The target is dTTP/UTP pyrophosphatase from Thorsellia.

Target sequence: MQQTLFLASTSPRRFELLSSLDIPFDVLHINVPEIKSPNELPETYVQRLSRDKAIAGIEMTIGKRIVIGADTIGVLDDLVLEKPRDESDAILMLKQLSGRTHTVLTGLTVATETKSITDVIKAEVTFRKLSEEEIIKYVATKEPLDKAGSYGIQGRGGAFVKSINGNYQAIIGLPLAHLIEMLSDIK

Starting minibinder sequence: MSKEEKEAKKLYKELKKKVKKYFKNFEDPVVKSRFLYLEYLIENGEYKVFRQLYKIWLRQVEKAIKEQ

A model of the two together, with the target as the first chain:
């Protein structure tokens, strides 16, 4: 039996993306601390989280395997965009994003029992200007409340996005073109 | 509780019962991880992904049972 491929992520979106490649894989439920230190740059943070998840997956499995770890964050003004605490927080976040460009960073790690490769993939997302009325209406749908940055690009929040520069799948959380190259390189 | 949630919980229980009945290694971290992820999908209303994973793992379990 060849190498077993594991996705060390609880993201349903990453599962769906990986599934589209028609490659057999299994999924691991991984718990690693997702706490950024004050001095850690967002790029370093997301790379570290992706590596931590992949290594945790290696540690809980045996045999010849490849484990994929990934983490995705939004960044505005060098600050990591978190999930909103409540509707008021979501409204404030969307006001801050309105008419501006923010960065989405996906850290991606592929690991074997003996080595690993880690990369960060960037995309820029530009919002059109949003009225306060449409922000309040969107928040009332509850869609933003479980999402970092207070919006979902694949949902109703997609109507806020004027343009994207970079890899769309990196925004979703698993850039497949980069992953395929990394899976080839780790062999 | 929604109709989809009730169905997902039923499928989850049935799969867990099968694994416990036929396999002694349900404390295996990978096996536990599978059930934790199915729970996570139910908790977050991700029923499409739940059904996809459920079908994959059920086939693996049924194949393993036949090979005993």
């Amino acid at each position: 039996m060849q190498q077993t491929l594991f996705l060390a992520s609880t993201s349903p979106r990453r599962f769906e993306l990986l599934s589209s490649l028609d490659i057999p894989f299994d999924v691991l439920h991984i718990n690693v601390p997702e706490i950024k230190s004050p001095n850690e740059l967002p790029e370093t943070y997301v790379q570290r989280l992706s590596r931590d998840k992949a290594i945790a997956g290696i540690e809980m499995t045996i045999g010849k395997r490849i484990v994929i770890g990934a983490d995705t964050i939004g960044v505005l003004d060098d600050l990591v965009l978190e999930k909103p605490r409540d509707e008021s927080d979501a409204i404030l976040m969307l006001k801050q994003l309105s008419g501006r460009t923010h960065t989405v960073l996906t850290g991606l790690t592929v690991a074997t029992e003996t080595k690993s490769i880690t990369d960060v993939i960037k995309a820029e997302v530009t919002f059109r200007k949003l009225s306060e009325e449409e922000i309040i209406k969107y928040v009332a749908t509850k869609e933003p409340l479980d999402k970092a940055g207070s919006y979902g690009i694949q949902g109703r929040g997609g109507a806020f996005v004027k343009s994207i520069n970079g890899n769309y799948q990196a925004i979703i959380g698993l850039p497949l073109a980069h992953l395929i190259e990394m899976l080839s390189d780790i062999k | 509780m929604s109709k989809e949630e009730k169905e997902a919980k039923k499928l989850y229980k049935e799969l867990k019962k099968k694994v416990k009945k036929y396999f002694k290694n349900f404390e295996d971290p990978v096996v536990k991880s599978r059930f934790l992820y199915l729970e996570y999908l139910i908790e977050n209303g991700e029923y499409k992904v739940f059904r996809q994973l459920y079908k994959i793992w059920l086939r693996q379990v049924e194949k393993a049972i036949k090979e005993q």

Every structure and binding outcome described here is a computational prediction, not a measurement.

The first round makes the replacement Gln52Met in the binder's third helix, and computed binding stays about the same. Glutamine lies against the target's Phe15, and so does methionine. A more hydrophobic side chain might seem suited to an aromatic neighbour, but it finds no new partner. The starting design remains the parent, the design on which the next round builds.

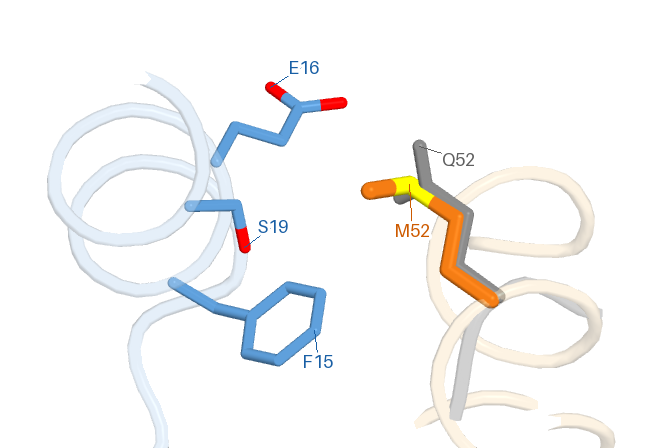
Close-up of Gln52Met with target Phe15, Glu16 and Ser19, showing the old side chain in gray, the new one in orange and target residues in blue. Here and below, any dashes link polar atoms that lie close in one sampled model; the discussion ignores those that don't recur across predictions.

With Val30Thr/Lys48Thr, predicted affinity is lower. Val30, in the binder's second helix, rests on Leu28 in a target strand, whereas threonine only grazes Leu28, Phe6, Met60 and Thr61. In the third helix, Lys48 loses a faint contact with target Glu16. Exchanging a methyl for a hydroxyl beside hydrophobic residues is a plausible cost, but the two effects cannot be separated. The parent is unchanged.

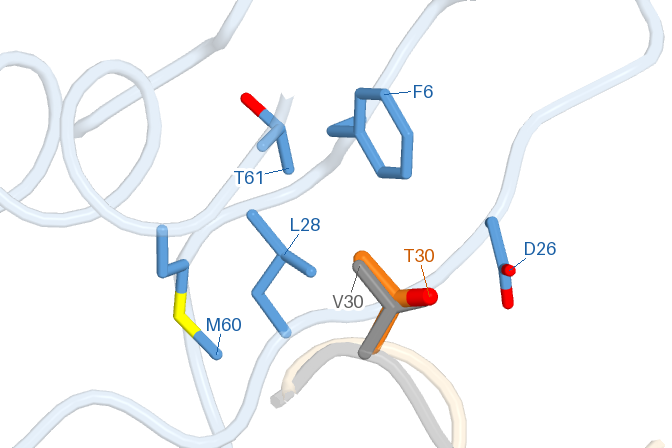
Close-up of Val30Thr with target Phe6, Asp26, Leu28, Met60 and Thr61.

Next comes Ile56Met, and the modelled interface improves. Isoleucine at this third-helix position makes no lasting contact, while the longer, more flexible methionine reaches target Asp26. Other binder residues gain too: Tyr37 meets target His29, and Leu53 and Trp57 meet Val27. The extra reach may help the binder settle along the target strand. This design becomes the parent.

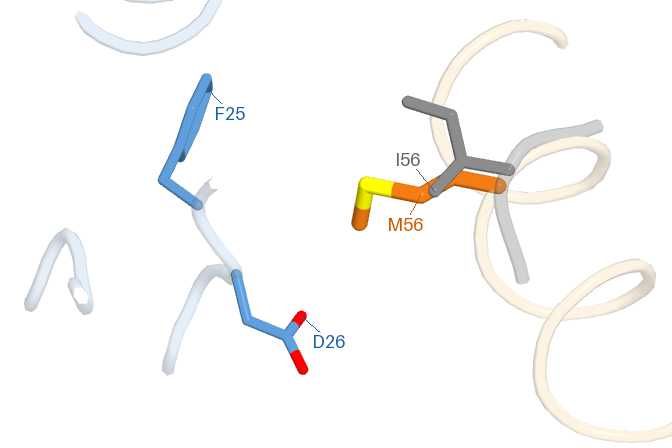
Close-up of Ile56Met with target Phe25 and Asp26.

Gln52Met is tried again on the new parent, and predicted affinity holds level. Both side chains again lie against target Phe15. The binder's Met56 now reaches that ring as well, but an added contact need not bring an advantage. Gln52 stays.

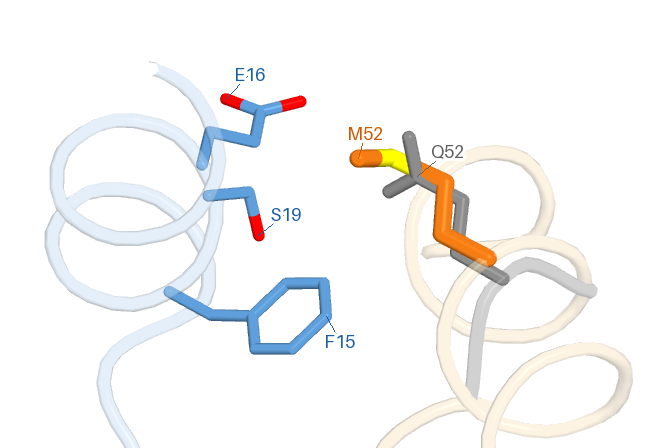
Close-up of Gln52Met with target Phe15, Glu16 and Ser19.

Under Val30Ala/Leu53Ile, computed binding goes down. Alanine gives up valine's contact with target Leu28, while isoleucine keeps both of leucine's target partners, Phe15 and Val27. The visible loss is thus at position 30, although isoleucine's branching near the backbone could also suit the helix less well. Neither replacement is kept.

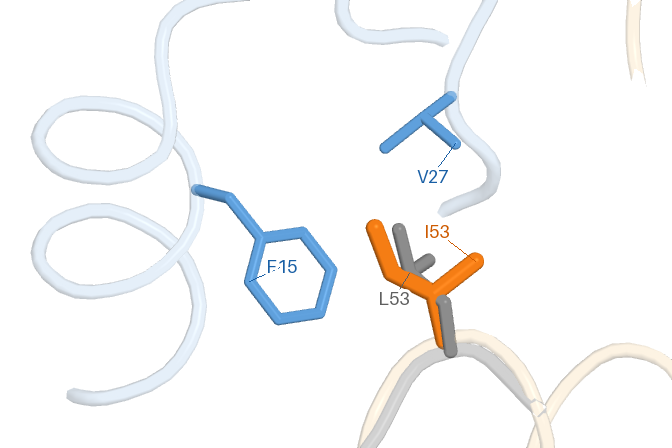
Close-up of Leu53Ile with target Phe15 and Val27.

Arg34Leu makes the design far less likely to bind, by the model. From the second helix, the parent's arginine forms a salt bridge with target Asp26. Leucine is shorter and uncharged, and with it the binder can no longer be placed reliably on the target. Since this is a single replacement, it points to the charge pair as an anchor. Arg34 is retained.

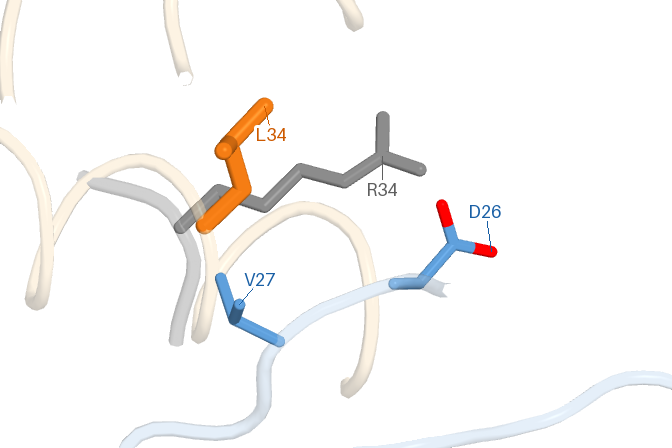
Close-up of Arg34Leu with target Asp26 and Val27.

For Trp57Leu, in the third helix, the modelled interface is about as good as before. Tryptophan donates a hydrogen bond to target Asp26 and leans on Val27, while leucine merely brushes Asp26. Elsewhere, binder Ser33 gains target Leu28, Tyr37 exchanges His29 for Ser9, and Gln52 slips from Phe15. The tryptophan's hydrogen bond appears much more dispensable than the arginine's salt bridge to the same aspartate. With nothing gained, Trp57 stays.

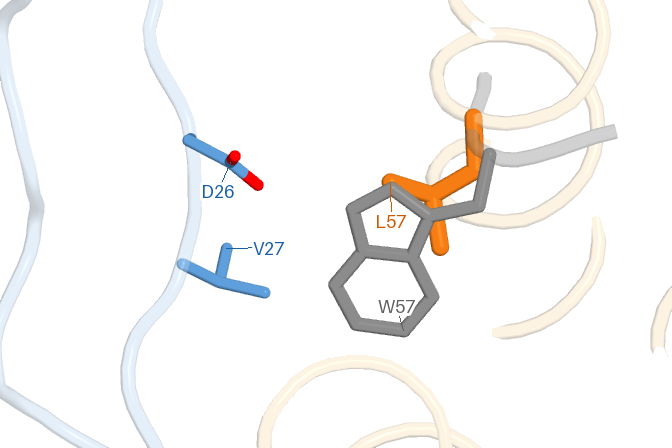
Close-up of Trp57Leu with target Asp26 and Val27.

The following round combines Tyr37Phe/Gln60Lys, and predicted affinity is higher. Without its hydroxyl, the ring at position 37 in the second helix keeps target Thr10 and Val27, leaves His29 and meets Phe15. Lys60, in the third helix, brings a positive charge near target Asp26 but only skims it and Phe25, much as glutamine skimmed Asp26.

Around them, binder Val30 shifts from target Leu28 to Phe6, Ser33 gains Leu28, Met56 gains Phe15, and Leu53 loses Val27. A nonpolar ring plausibly suits the space between Phe15 and Val27, though neither replacement is tested alone. Both enter the parent.

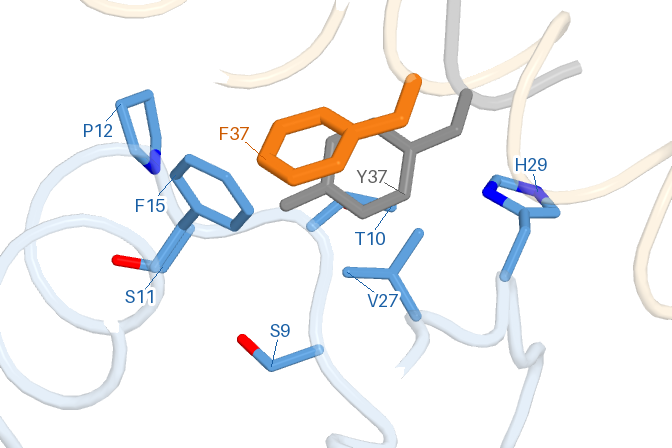
Close-up of Tyr37Phe with target Thr10, Pro12, Phe15, Val27, His29 and their neighbours.

With Ser33Ile/Arg34Tyr, computed binding goes down sharply, and no dependable bound arrangement emerges. In the parent, Ser33 sits in the second helix against target Leu28 and His29 and hydrogen-bonds to the His29 backbone. Isoleucine has no hydroxyl for such a bond, and tyrosine has no charge to pair with Asp26. Losing Arg34 was already very costly alone, so this round cannot show how much Ser33 matters. The pair is discarded.

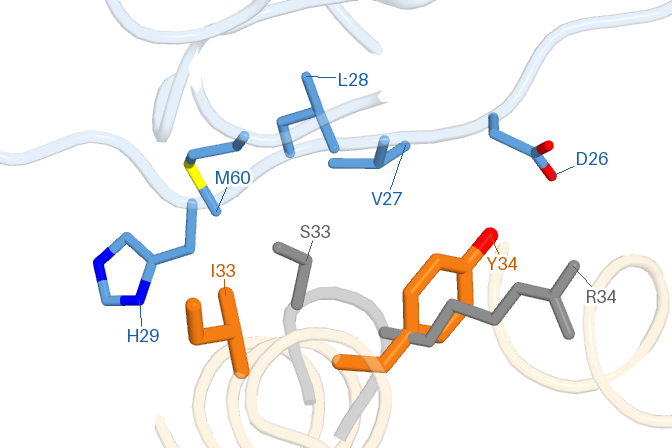
Close-up of Ser33Ile/Arg34Tyr with target Asp26, Val27, Leu28, His29 and Met60.

After Glu39Leu, the modelled interface deteriorates. Neither side chain at this second-helix position holds a contact with the target, yet binder Phe37 loses target Phe15. The effect may be indirect, and the contacts do not reveal how it arises. The parent keeps Glu39.

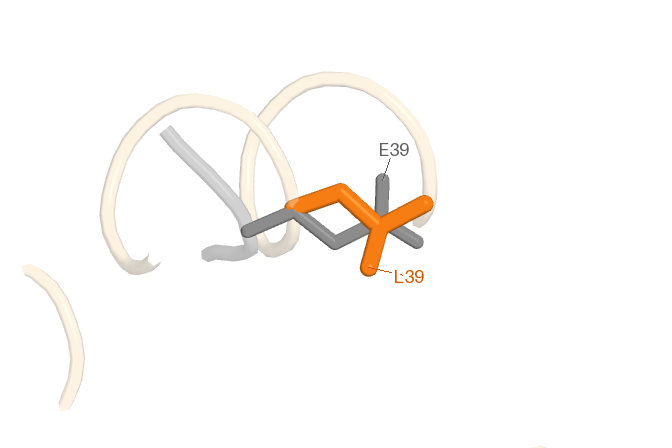
Close-up of Glu39Leu, with no target residue near enough to draw.

Leu41Gly/Gln52Gly leaves the design less likely to bind, by the model. Leu41, in the second helix, covers target Pro12, and glycine gives up that contact. Position 52 has less to lose, going from a light touch on target Phe15 and Glu16 to one on Phe15 alone. Binder Leu53 regains target Val27, but this does not make up the difference. Both the lost contact and glycine's tendency to loosen helices could contribute. Neither glycine is carried forward.

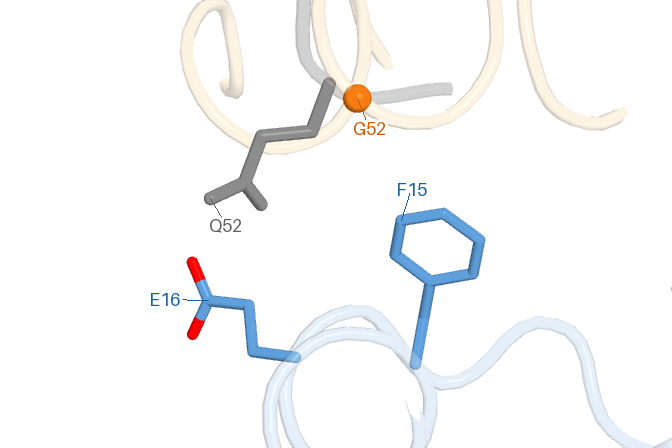
Close-up of Gln52Gly with target Phe15 and Glu16.

The next pair is Lys24Pro/Leu53Ala, and computed binding goes up. Position 24 lies in a binder loop, away from the target with either residue. Alanine at 53 still touches target Phe15 despite its size. The larger changes come further along the third helix: Met56 reaches target Phe25, and Lys60 forms both a hydrogen bond to the Phe25 backbone and a salt bridge with Asp26. Binder Pro29 meanwhile loses target Met60.

The smaller side chain may let the helix approach more closely, or proline may stiffen the loop, and this round cannot distinguish the two. Both replacements pass into the parent.

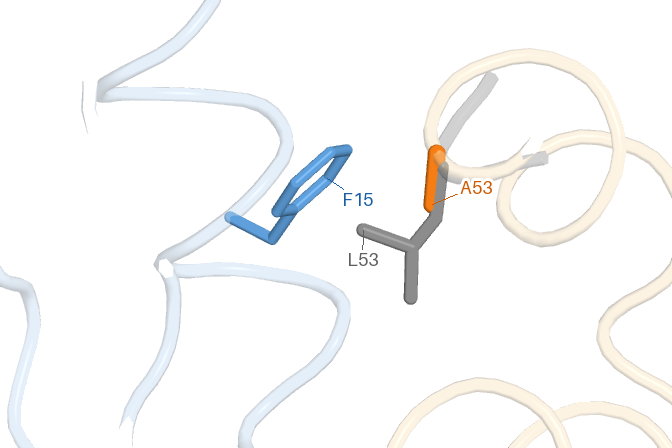
Close-up of Leu53Ala with target Phe15.

Asn44Met/Tyr47Phe leaves predicted affinity essentially unchanged. These positions, in the second and third helices respectively, do not engage the target before or after. The added hydrophobic character finds no partner, and the parent stands.

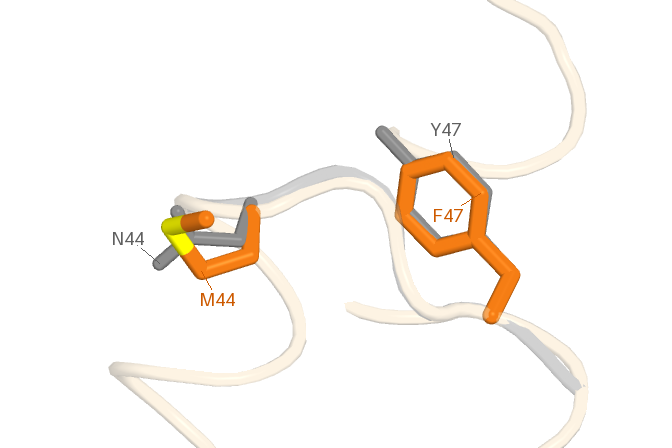
Close-up of Asn44Met/Tyr47Phe, with no target residue within drawing range.

Gln52Ala makes no clear difference to computed binding. Glutamine only grazes target Phe15 and Glu16, and alanine still grazes Phe15. Together with the methionine rounds, this suggests that side-chain length matters little here. It also hints that the loss with two glycines came from position 41 or from helix flexibility. Gln52 remains.

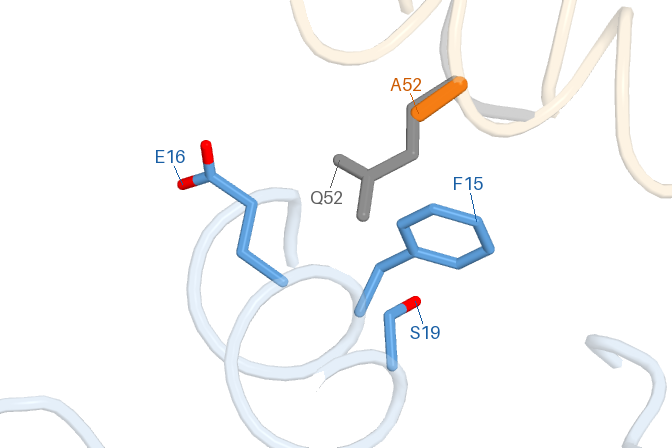
Close-up of Gln52Ala with target Phe15, Glu16 and Ser19.

With Arg51Met, the design is about as likely to bind, by the model. Neither residue at this third-helix position engages the target. Unlike Arg34, this arginine has no partner across the interface, which probably explains why its charge can be spared. The replacement is not adopted.

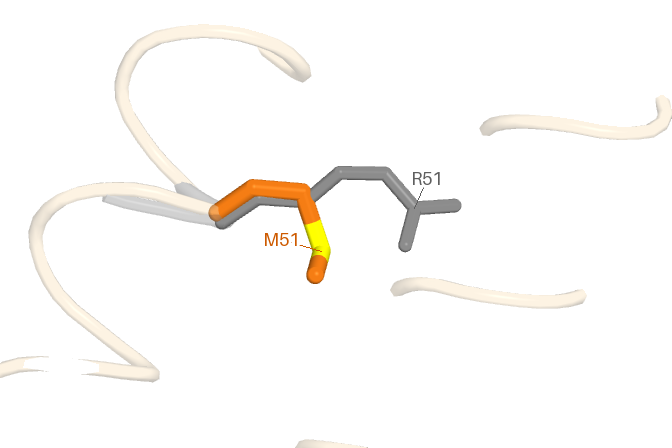
Close-up of Arg51Met, with no target residue close enough to show.

For Tyr40Ser, the modelled interface neither improves nor deteriorates appreciably. Tyrosine in the second helix lies against target Pro12, and serine falls short of it. Binder Met56 also loses target Phe25. The tolerance may reflect the fact that binder Leu41, Glu46 and Val49 also surround Pro12. Tyr40 is kept.

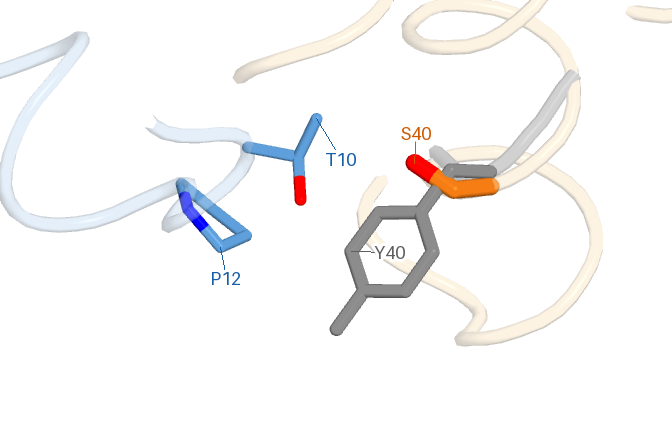
Close-up of Tyr40Ser with target Thr10 and Pro12.

The best design overall is therefore the last parent, which carries Lys24Pro/Tyr37Phe/Leu53Ala/Ile56Met/Gln60Lys. Its predicted binding is far better than that of the starting design, and its interface is modelled with confidence.

Final sequence: MSKEEKEAKKLYKELKKKVKKYFPNFEDPVVKSRFLFLEYLIENGEYKVFRQAYKMWLRKVEKAIKEQ

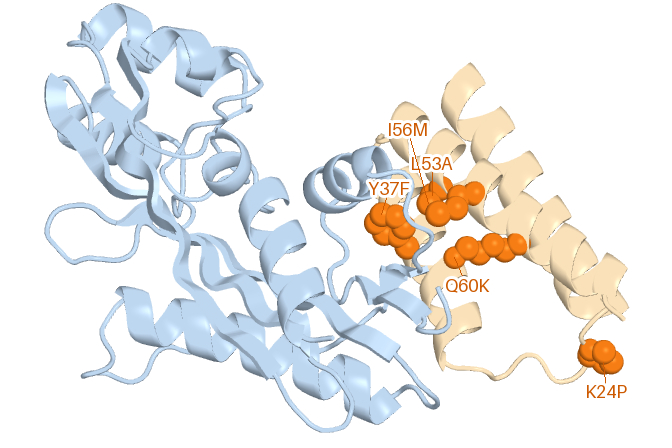
The whole final complex, with the target in pale blue, the binder in pale orange and the side chains that differ from the start as orange spheres.

For this target, the predictions favor above all a long, positively charged side chain at binder position 34, paired with target Asp26. Lys60 adds another salt bridge to that aspartate and a hydrogen bond to the Phe25 backbone. Binder Trp57 also bonds to Asp26, though leucine serves about equally well. Nearby, the favored design has a hydrophobic Val30 against target Phe6 and a small, polar Ser33 bonded to the His29 backbone, with Leu36 resting on His29.

Around target Phe15, the predictions favor nonpolar side chains of complementary sizes: a ring at binder position 37, valine at 49, alanine at 53 and a flexible methionine at 56 that also reaches Phe25. Of these, only the methionine has its benefit shown in isolation. Binder Leu41 covers target Pro12, and Glu46 pairs with target Arg13, although that pairing is never varied.

The clearest thing to avoid is removing the charge at position 34. Designs with threonine or alanine at 30, or glycines at 41 and 52, also fare worse in the model, always as part of paired replacements. Added hydrophobicity away from the target brings no predicted gain at 44, 47 or 51, and leucine in place of Glu39 lowers predicted affinity.